The target is a GntR-type helix-turn-helix domain protein from Eubacteriales bacteria, and the binder is a nanobody.

Target sequence: MMNWAIDTKERLYQKLADEIFFRVLHGEFPPGSKLPSRTVLIKEANTSQDTLRKALVQLTVQKVLFKTRQGVYVTSDEQVLKKVRQQYIERTISKCQSALKKVNCEANIQIENEFE

Starting nanobody: QVQLVESGGGSVQAGGSLRLSCAASGNTLSDYVVGWFRQAPGKEREGVAALRSDLRITYYADSVKGRFTVSLDNAKNTVYLQMNSLKPEDTALYYCAAIDASRANGDYSRRAFDYWGQGTQVTVSA

Structure prediction before any mutation:
């Protein structure tokens, strides 16, 4: 019997990054707008400084957000948002496929995006 | 590295069907994202369909959904594009393209693909 790899790590910053991204997609954080302050985001998301910092770093690396002297802003680049949306879709499907595999199930998934 | 050769193009009347093949040599296509693109005269090359075998995902452009099906035959190392209910606007030079799945990052525009075939012509008459 091999060592059981039970994942007990919480990836809270990934979940927070996703939630911020959804608000960008849905227009709560409009293109080109200034993101709410860290103090506001910590309070509204009920999260820690460190979790928020990691989430914002991820979104900045993805170019969804960018930092200026006046604060953190949401991109106006629709191609960036399209790419990050696609990455979220594939990550979610990958998790689903991994979970199904554990019970000897495989699924084929058809996605109807505008393909460029 | 992989080399791609398309085949199966031809002329058909509207409502007809064709199956395109993209045969690969050098590497196993199951390790790649394989896309089908098409280019009509005077137009830019556009994406039609893609297959990401490692995640068991297929992608389709809205203009071809329900009519085209992409599939992989691992034994023949060949990806197919089954095209049904063909329309004159499907007339184009069709290309298959590939990128190593490990390099895929969610961008499936034509610029994201490293390897390309020479193309096969599909002509659909009214």

The site spans a helical face of the target from K83 to Q97, a strand from I109 to E112, and the loops flanking that strand. Numbering runs sequentially along each chain rather than by an antibody scheme, and mutations are always in the binder. All structures and outcomes here are computed predictions, untested by experiment. The starting nanobody is the first running best.

Problem: Is predicted binding better after T58N+N105K+R110K, or not? In CDR2, T58 pairs its backbone with target I109 and I111. In CDR3, N105 touches target K83 and Q87, while R110 has no steady partner.

Solution: Not. It's worse, and the model cannot place the variant reliably. A lysine beside target K83 may be repelled, and asparagine suits strand pairing less than threonine does.

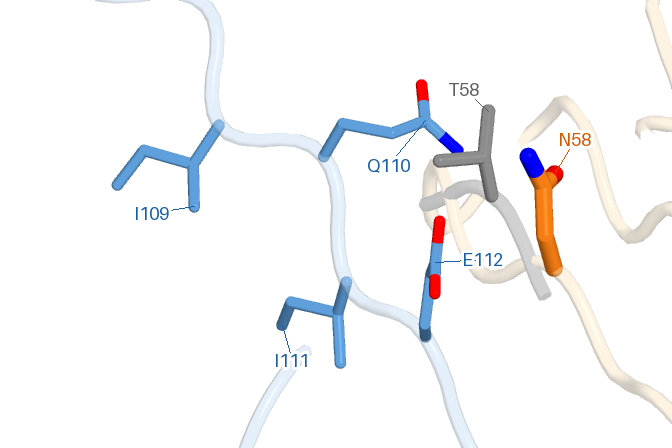
T58N near target I109 and I111, with the old side chain gray, the new one orange and target residues blue. Only one of the repeated predictions is pictured each time, with dashes for its possible hydrogen bonds; the text follows the consensus of the predictions, so the two can differ.

Problem: If you tried R56L+G106N+S109L, what predicted outcome would you anticipate? R56 in CDR2 forms a salt bridge with target E106 and hydrogen-bonds to N108. In CDR3, G106 grazes target Q86 and Q87, and S109 grazes E116.

Solution: A large decline, with no trustworthy pose. Leucine cannot replace arginine's charge pairing, though the bulkier CDR3 residues may share the blame.

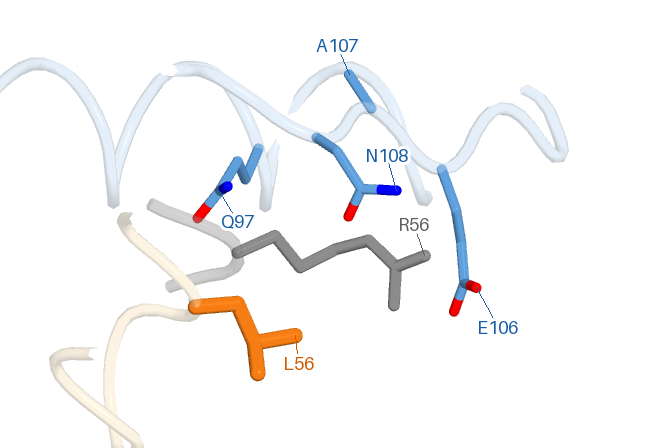
R56L beside target E106, A107 and N108.

Problem: True or false: L55N+Y108K+R110K strengthens predicted binding. L55 in CDR2 rests on target E90 and S94. Y108 in CDR3 hydrogen-bonds to target E90 and lies against F115, while R110 lacks a steady contact.

Solution: False; predicted binding gets much weaker and the pose is uncertain. Replacing both a leucine and an aromatic ring with polar side chains probably sacrifices packing.

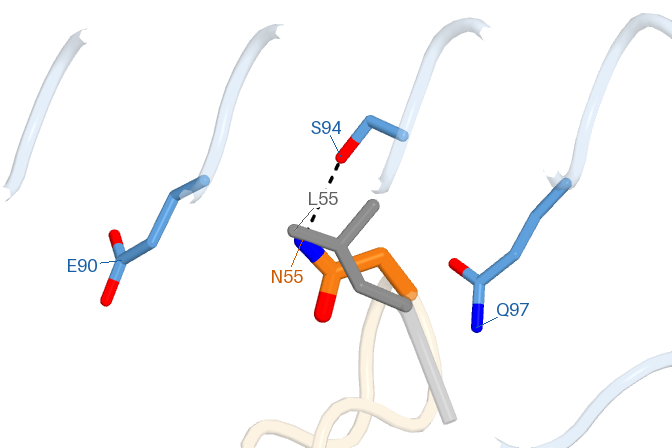
L55N beside target E90, S94 and Q97.

Problem: Say whether T58Y+Y59L+A104L hurts or helps predicted binding. T58 pairs with the target strand, Y59 in CDR2 hydrogen-bonds to target Q86 and E90, and A104 in CDR3 has no steady contact.

Solution: It helps, and this variant becomes the running best. Y58 lies over target Q110 and E112, and its backbone pairing shifts to I111 and N113. L59 meets target N113 and F115, while L104 only brushes E90. The added nonpolar packing may outweigh the loss of Y59's hydrogen bonds and R56's salt bridge, but no mutation can be credited alone.

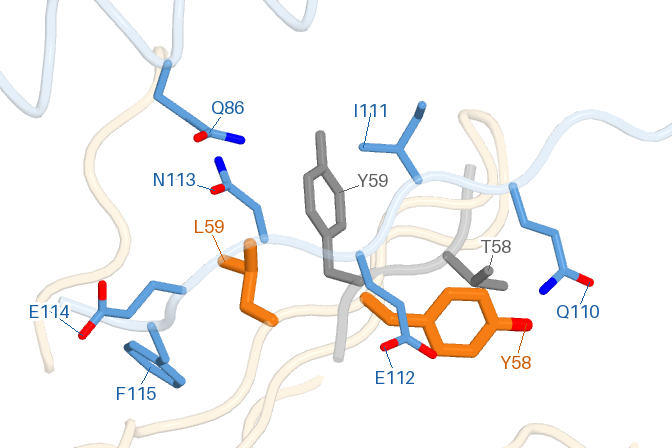
Y59L+T58Y along target Q110 to F115.

Problem: How does Y108M change predicted affinity? In the running best, Y108 sits against target Q86, E90 and F115 and hydrogen-bonds to E90.

Solution: It probably lowers it sharply, leaving no dependable pose. Methionine is hydrophobic but has neither a flat ring nor a hydroxyl, which suggests that nonpolar bulk is not enough here.

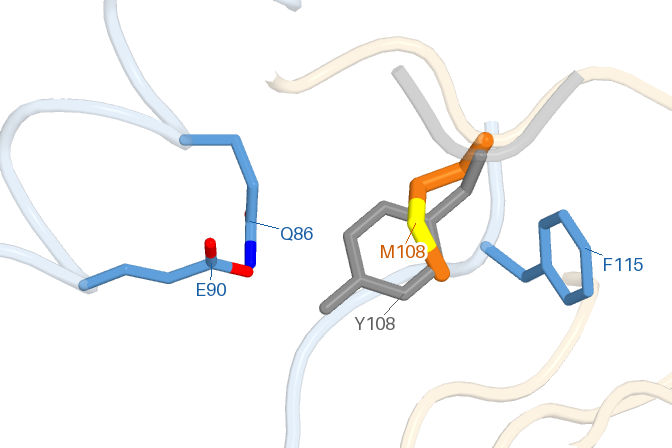
Y108M, overlaid on the earlier pose, among target Q86, E90 and F115.

Problem: Could you say whether the binder is predicted to attach better after R52Y+L59Y+Y108F? R52 in CDR2 forms a salt bridge with target E90, L59 touches target N113 and F115, and Y108 hydrogen-bonds to E90.

Solution: No, it is predicted to attach far less well, and its placement is unclear. Target E90 loses both a positive partner and the hydroxyl of Y108, a plausible cause, although L59Y may also contribute.

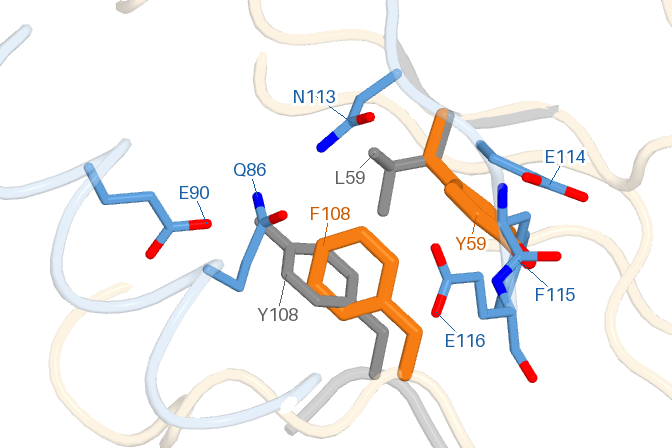
Y108F+L59Y, overlaid on the earlier pose, near target E90, N113 and F115.

Problem: Is modelled binding better after L59A+D107S+Y108D, or not? L59 and Y108 both contact target F115, and D107 in CDR3 leans on target K83.

Solution: Not. It's much worse, with no convincing pose. Smaller side chains likely leave target F115 uncovered, and the new aspartate brings negative charge toward E90.

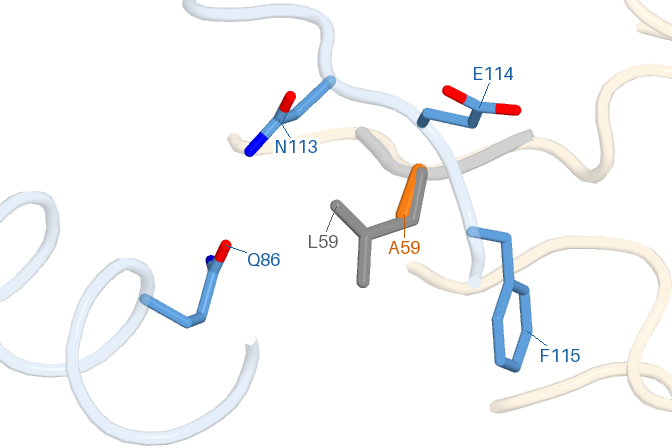
L59A, overlaid on the earlier pose, near target N113 and F115.

Problem: If you tried Y108D alone, what would you expect the model to predict? The tyrosine being replaced touches target Q86, E90 and F115.

Solution: A steep decline, again without a reliable pose, so this mutation could account for the previous result by itself. Like methionine, aspartate lacks the ring and hydroxyl, and it may also repel target E90.

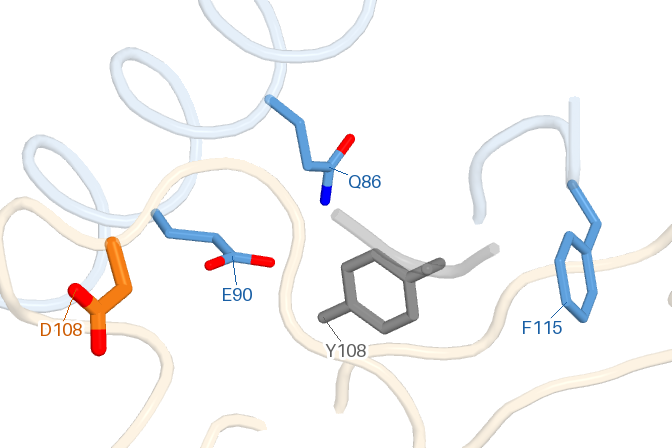
Y108D, overlaid on the earlier pose, among target Q86, E90 and F115.

Problem: True or false: L55S+I57L+Y58E strengthens computed binding. L55 covers target E90, I93 and S94, I57 in CDR2 touches target E90 and I93, and Y58 lies over Q110 and E112.

Solution: True, computed binding improves, making this the running best. L57 reaches target I109 and I111 as well as E90 and I93. E58 hydrogen-bonds to target Q110 and returns the backbone pairing to I109 and I111, and R56 regains its salt bridge with E106. S55 has only a backbone hydrogen bond to target Q97. Fuller coverage of the isoleucines and the restored pairing may together explain the gain.

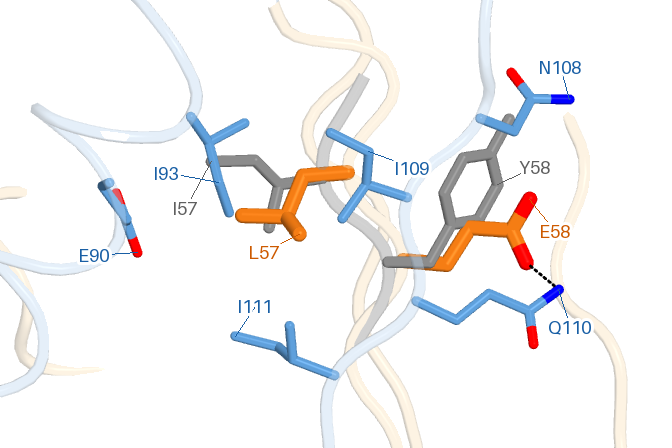
Y58E+I57L near target I93, I109, Q110 and I111, with the old binder overlaid on the new pose.

Problem: Say whether R52K+L57I+R110Q hurts or helps modelled binding. R52 pairs with target E90, L57 covers the three target isoleucines, and R110 now forms a salt bridge with target E116.

Solution: It hurts. K52 touches target E90 without a salt bridge, I57 loses target I109, and the new glutamine lets go of E116. Any of these losses could matter, and the first suggests that charge alone does not reproduce arginine's reach and geometry.

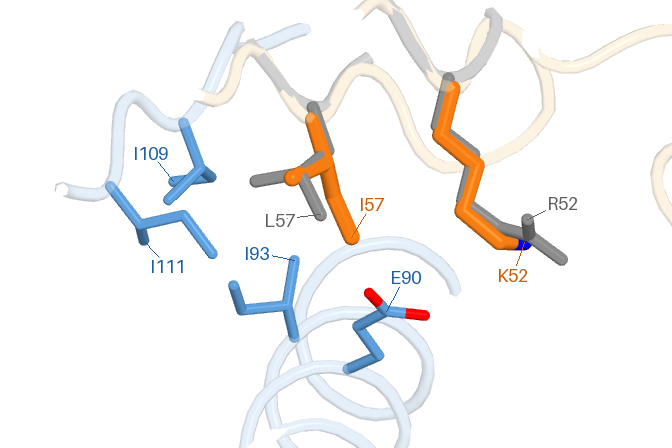
L57I+R52K near target E90, I93, I109 and I111.

Problem: How does S55T+R56Y+L57W change computed affinity? The backbone of S55 bonds to target Q97, R56 pairs with target E106, and L57 nestles among I93, I109 and I111.

Solution: It probably lowers it greatly, and no pose is well supported. Tryptophan may be too large for the space among the isoleucines, and tyrosine cannot form the salt bridge.

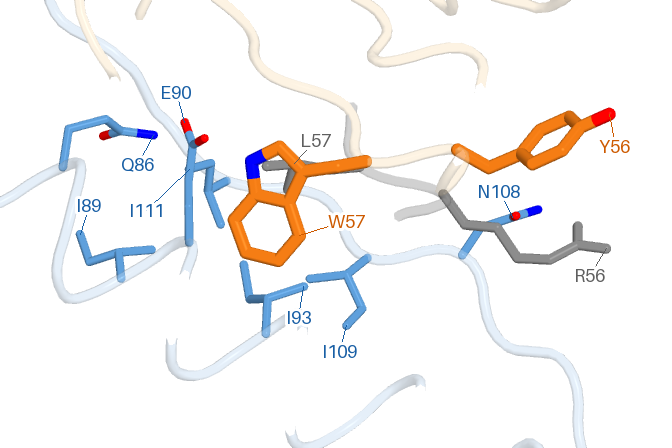
L57W+R56Y, overlaid on the earlier pose, near target I93, N108, I109 and I111.

Problem: Could you say whether the binder is expected to attach better after S55L? S55 contacts the target only through its backbone hydrogen bond to Q97.

Solution: Yes, it is expected to attach better, and this becomes the running best. L55 keeps that bond and adds packing against target E90 and S94, probably because leucine reaches helical surface that serine cannot. The earlier L55S+I57L+Y58E gain therefore seems to have come despite its serine.

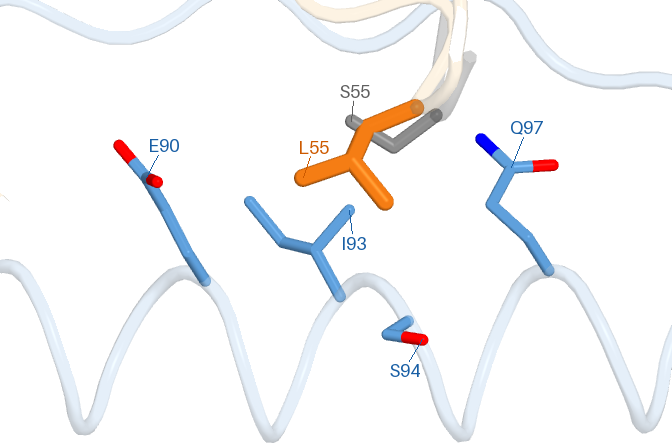
S55L beside target E90, S94 and Q97.

Problem: Is computed binding better after R52H+E58I+L59G, or not? R52 pairs with target E90, E58 hydrogen-bonds to target Q110, and L59 rests on I111 and N113.

Solution: Not. It's far worse, and the model settles on no clear pose. Histidine is shorter and mostly uncharged, isoleucine has no hydrogen-bonding side chain, and glycine may loosen the strand, so several causes are possible.

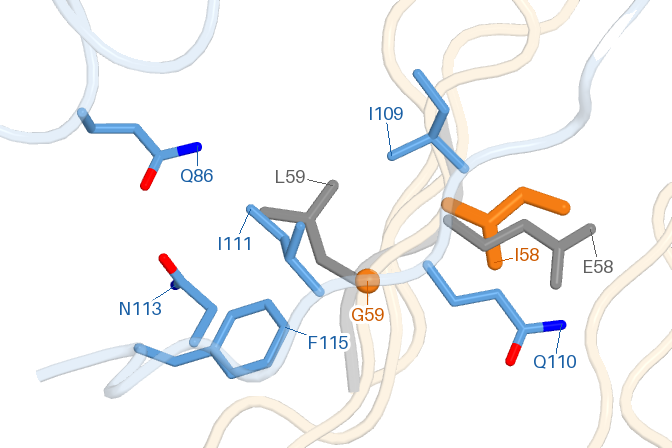
E58I+L59G, overlaid on the earlier pose, near target Q110, I111 and N113.

Problem: If you tried L57G+N105P+S109A, what computed outcome would you anticipate? L57 covers the target isoleucines, while N105 and S109 make hydrogen bonds involving the backbone with target Q87 and F115, respectively.

Solution: A large decline, with the pose in doubt. Glycine likely leaves a gap at the hydrophobic patch, and proline may distort CDR3.

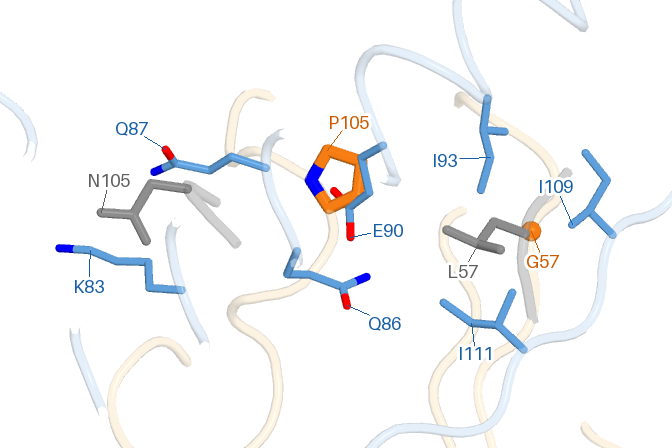
L57G+N105P, overlaid on the earlier pose, near target Q87, I93, I109 and I111.

Problem: True or false: E58T+L59Y+D107N strengthens modelled binding. E58 hydrogen-bonds to target Q110, L59 touches target I111 and N113, and D107 just grazes K83.

Solution: False; modelled binding gets much weaker. T58 keeps the backbone pairing but loses target Q110, N107 has no steady partner, and framework residue A61 leaves target F115. Yet Y59 gains hydrogen bonds to target Q86 and E90 and packs broadly, so the contacts do not readily explain so large a drop.

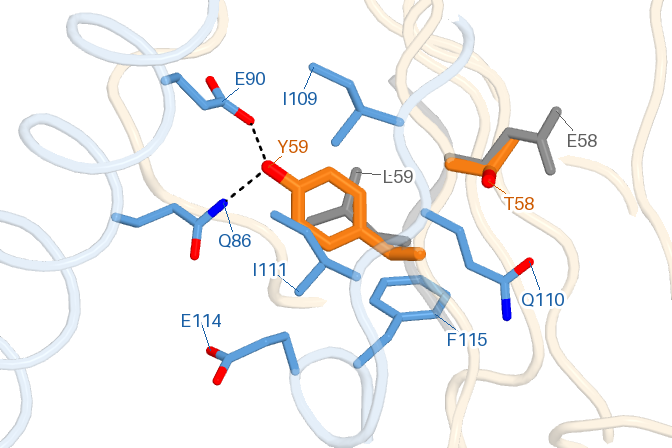
L59Y+E58T near target Q86, E90, Q110 and I111.

Problem: Say whether L57G+L104Y+Y108S hurts or helps predicted binding. L57 covers the target isoleucines, L104 skims target E90, and Y108 contacts Q86, E90 and F115.

Solution: It hurts badly, and no credible pose emerges. Two well-packed side chains shrink at once, and a tyrosine at the edge apparently cannot compensate.

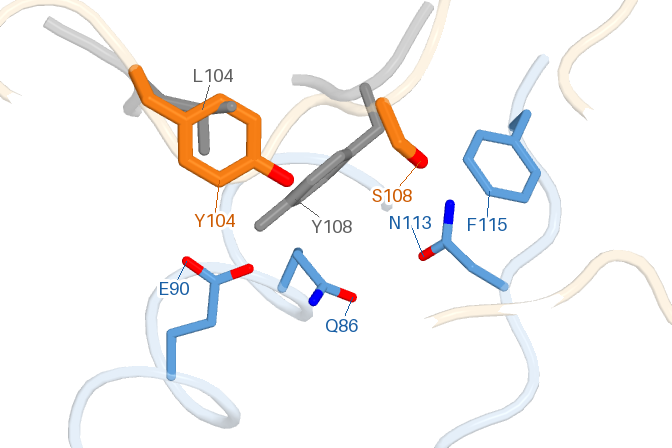
Y108S+L104Y, overlaid on the earlier pose, near target Q86, E90 and F115.

The overall best is the S55L variant, which differs from the start by I57L+T58E+Y59L+A104L. It is predicted to bind far better than the start, with moderate confidence in its interface.

Final nanobody: QVQLVESGGGSVQAGGSLRLSCAASGNTLSDYVVGWFRQAPGKEREGVAALRSDLRLELYADSVKGRFTVSLDNAKNTVYLQMNSLKPEDTALYYCAAIDASRLNGDYSRRAFDYWGQGTQVTVSA

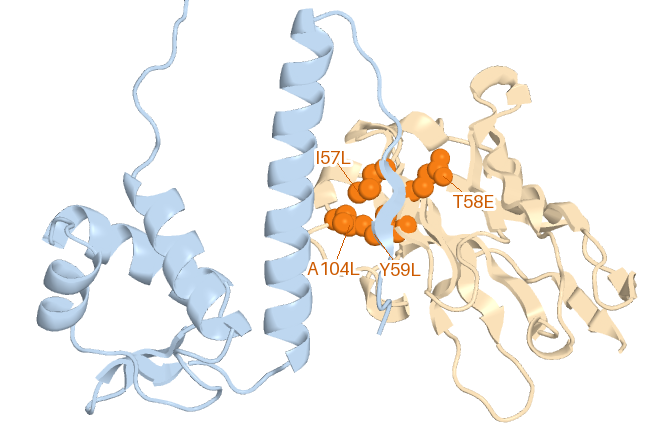
The whole final complex, with the target pale blue, the binder pale orange and side chains that differ from the start as orange spheres.

The predictions favor a binder whose CDR2 backbone pairs with the target strand, with leucine at 55 against the helix and at 57 among target I93, I109 and I111. They also favor E58 beside target Q110 and L59 over I111 and N113, though these were only tested in combinations. In CDR3, the clearest preference is for Y108, offering a ring to target F115 and a hydroxyl to E90. Arginines at binder positions 52, 56 and 110 suit the acidic target residues E90, E106 and E116.

The predictions argue against replacing Y108 or shrinking L55 to serine. Less certainly, because other mutations came with them, they also discourage removing those arginines, putting glycine or tryptophan at 57, and putting a tiny residue or tyrosine at 59.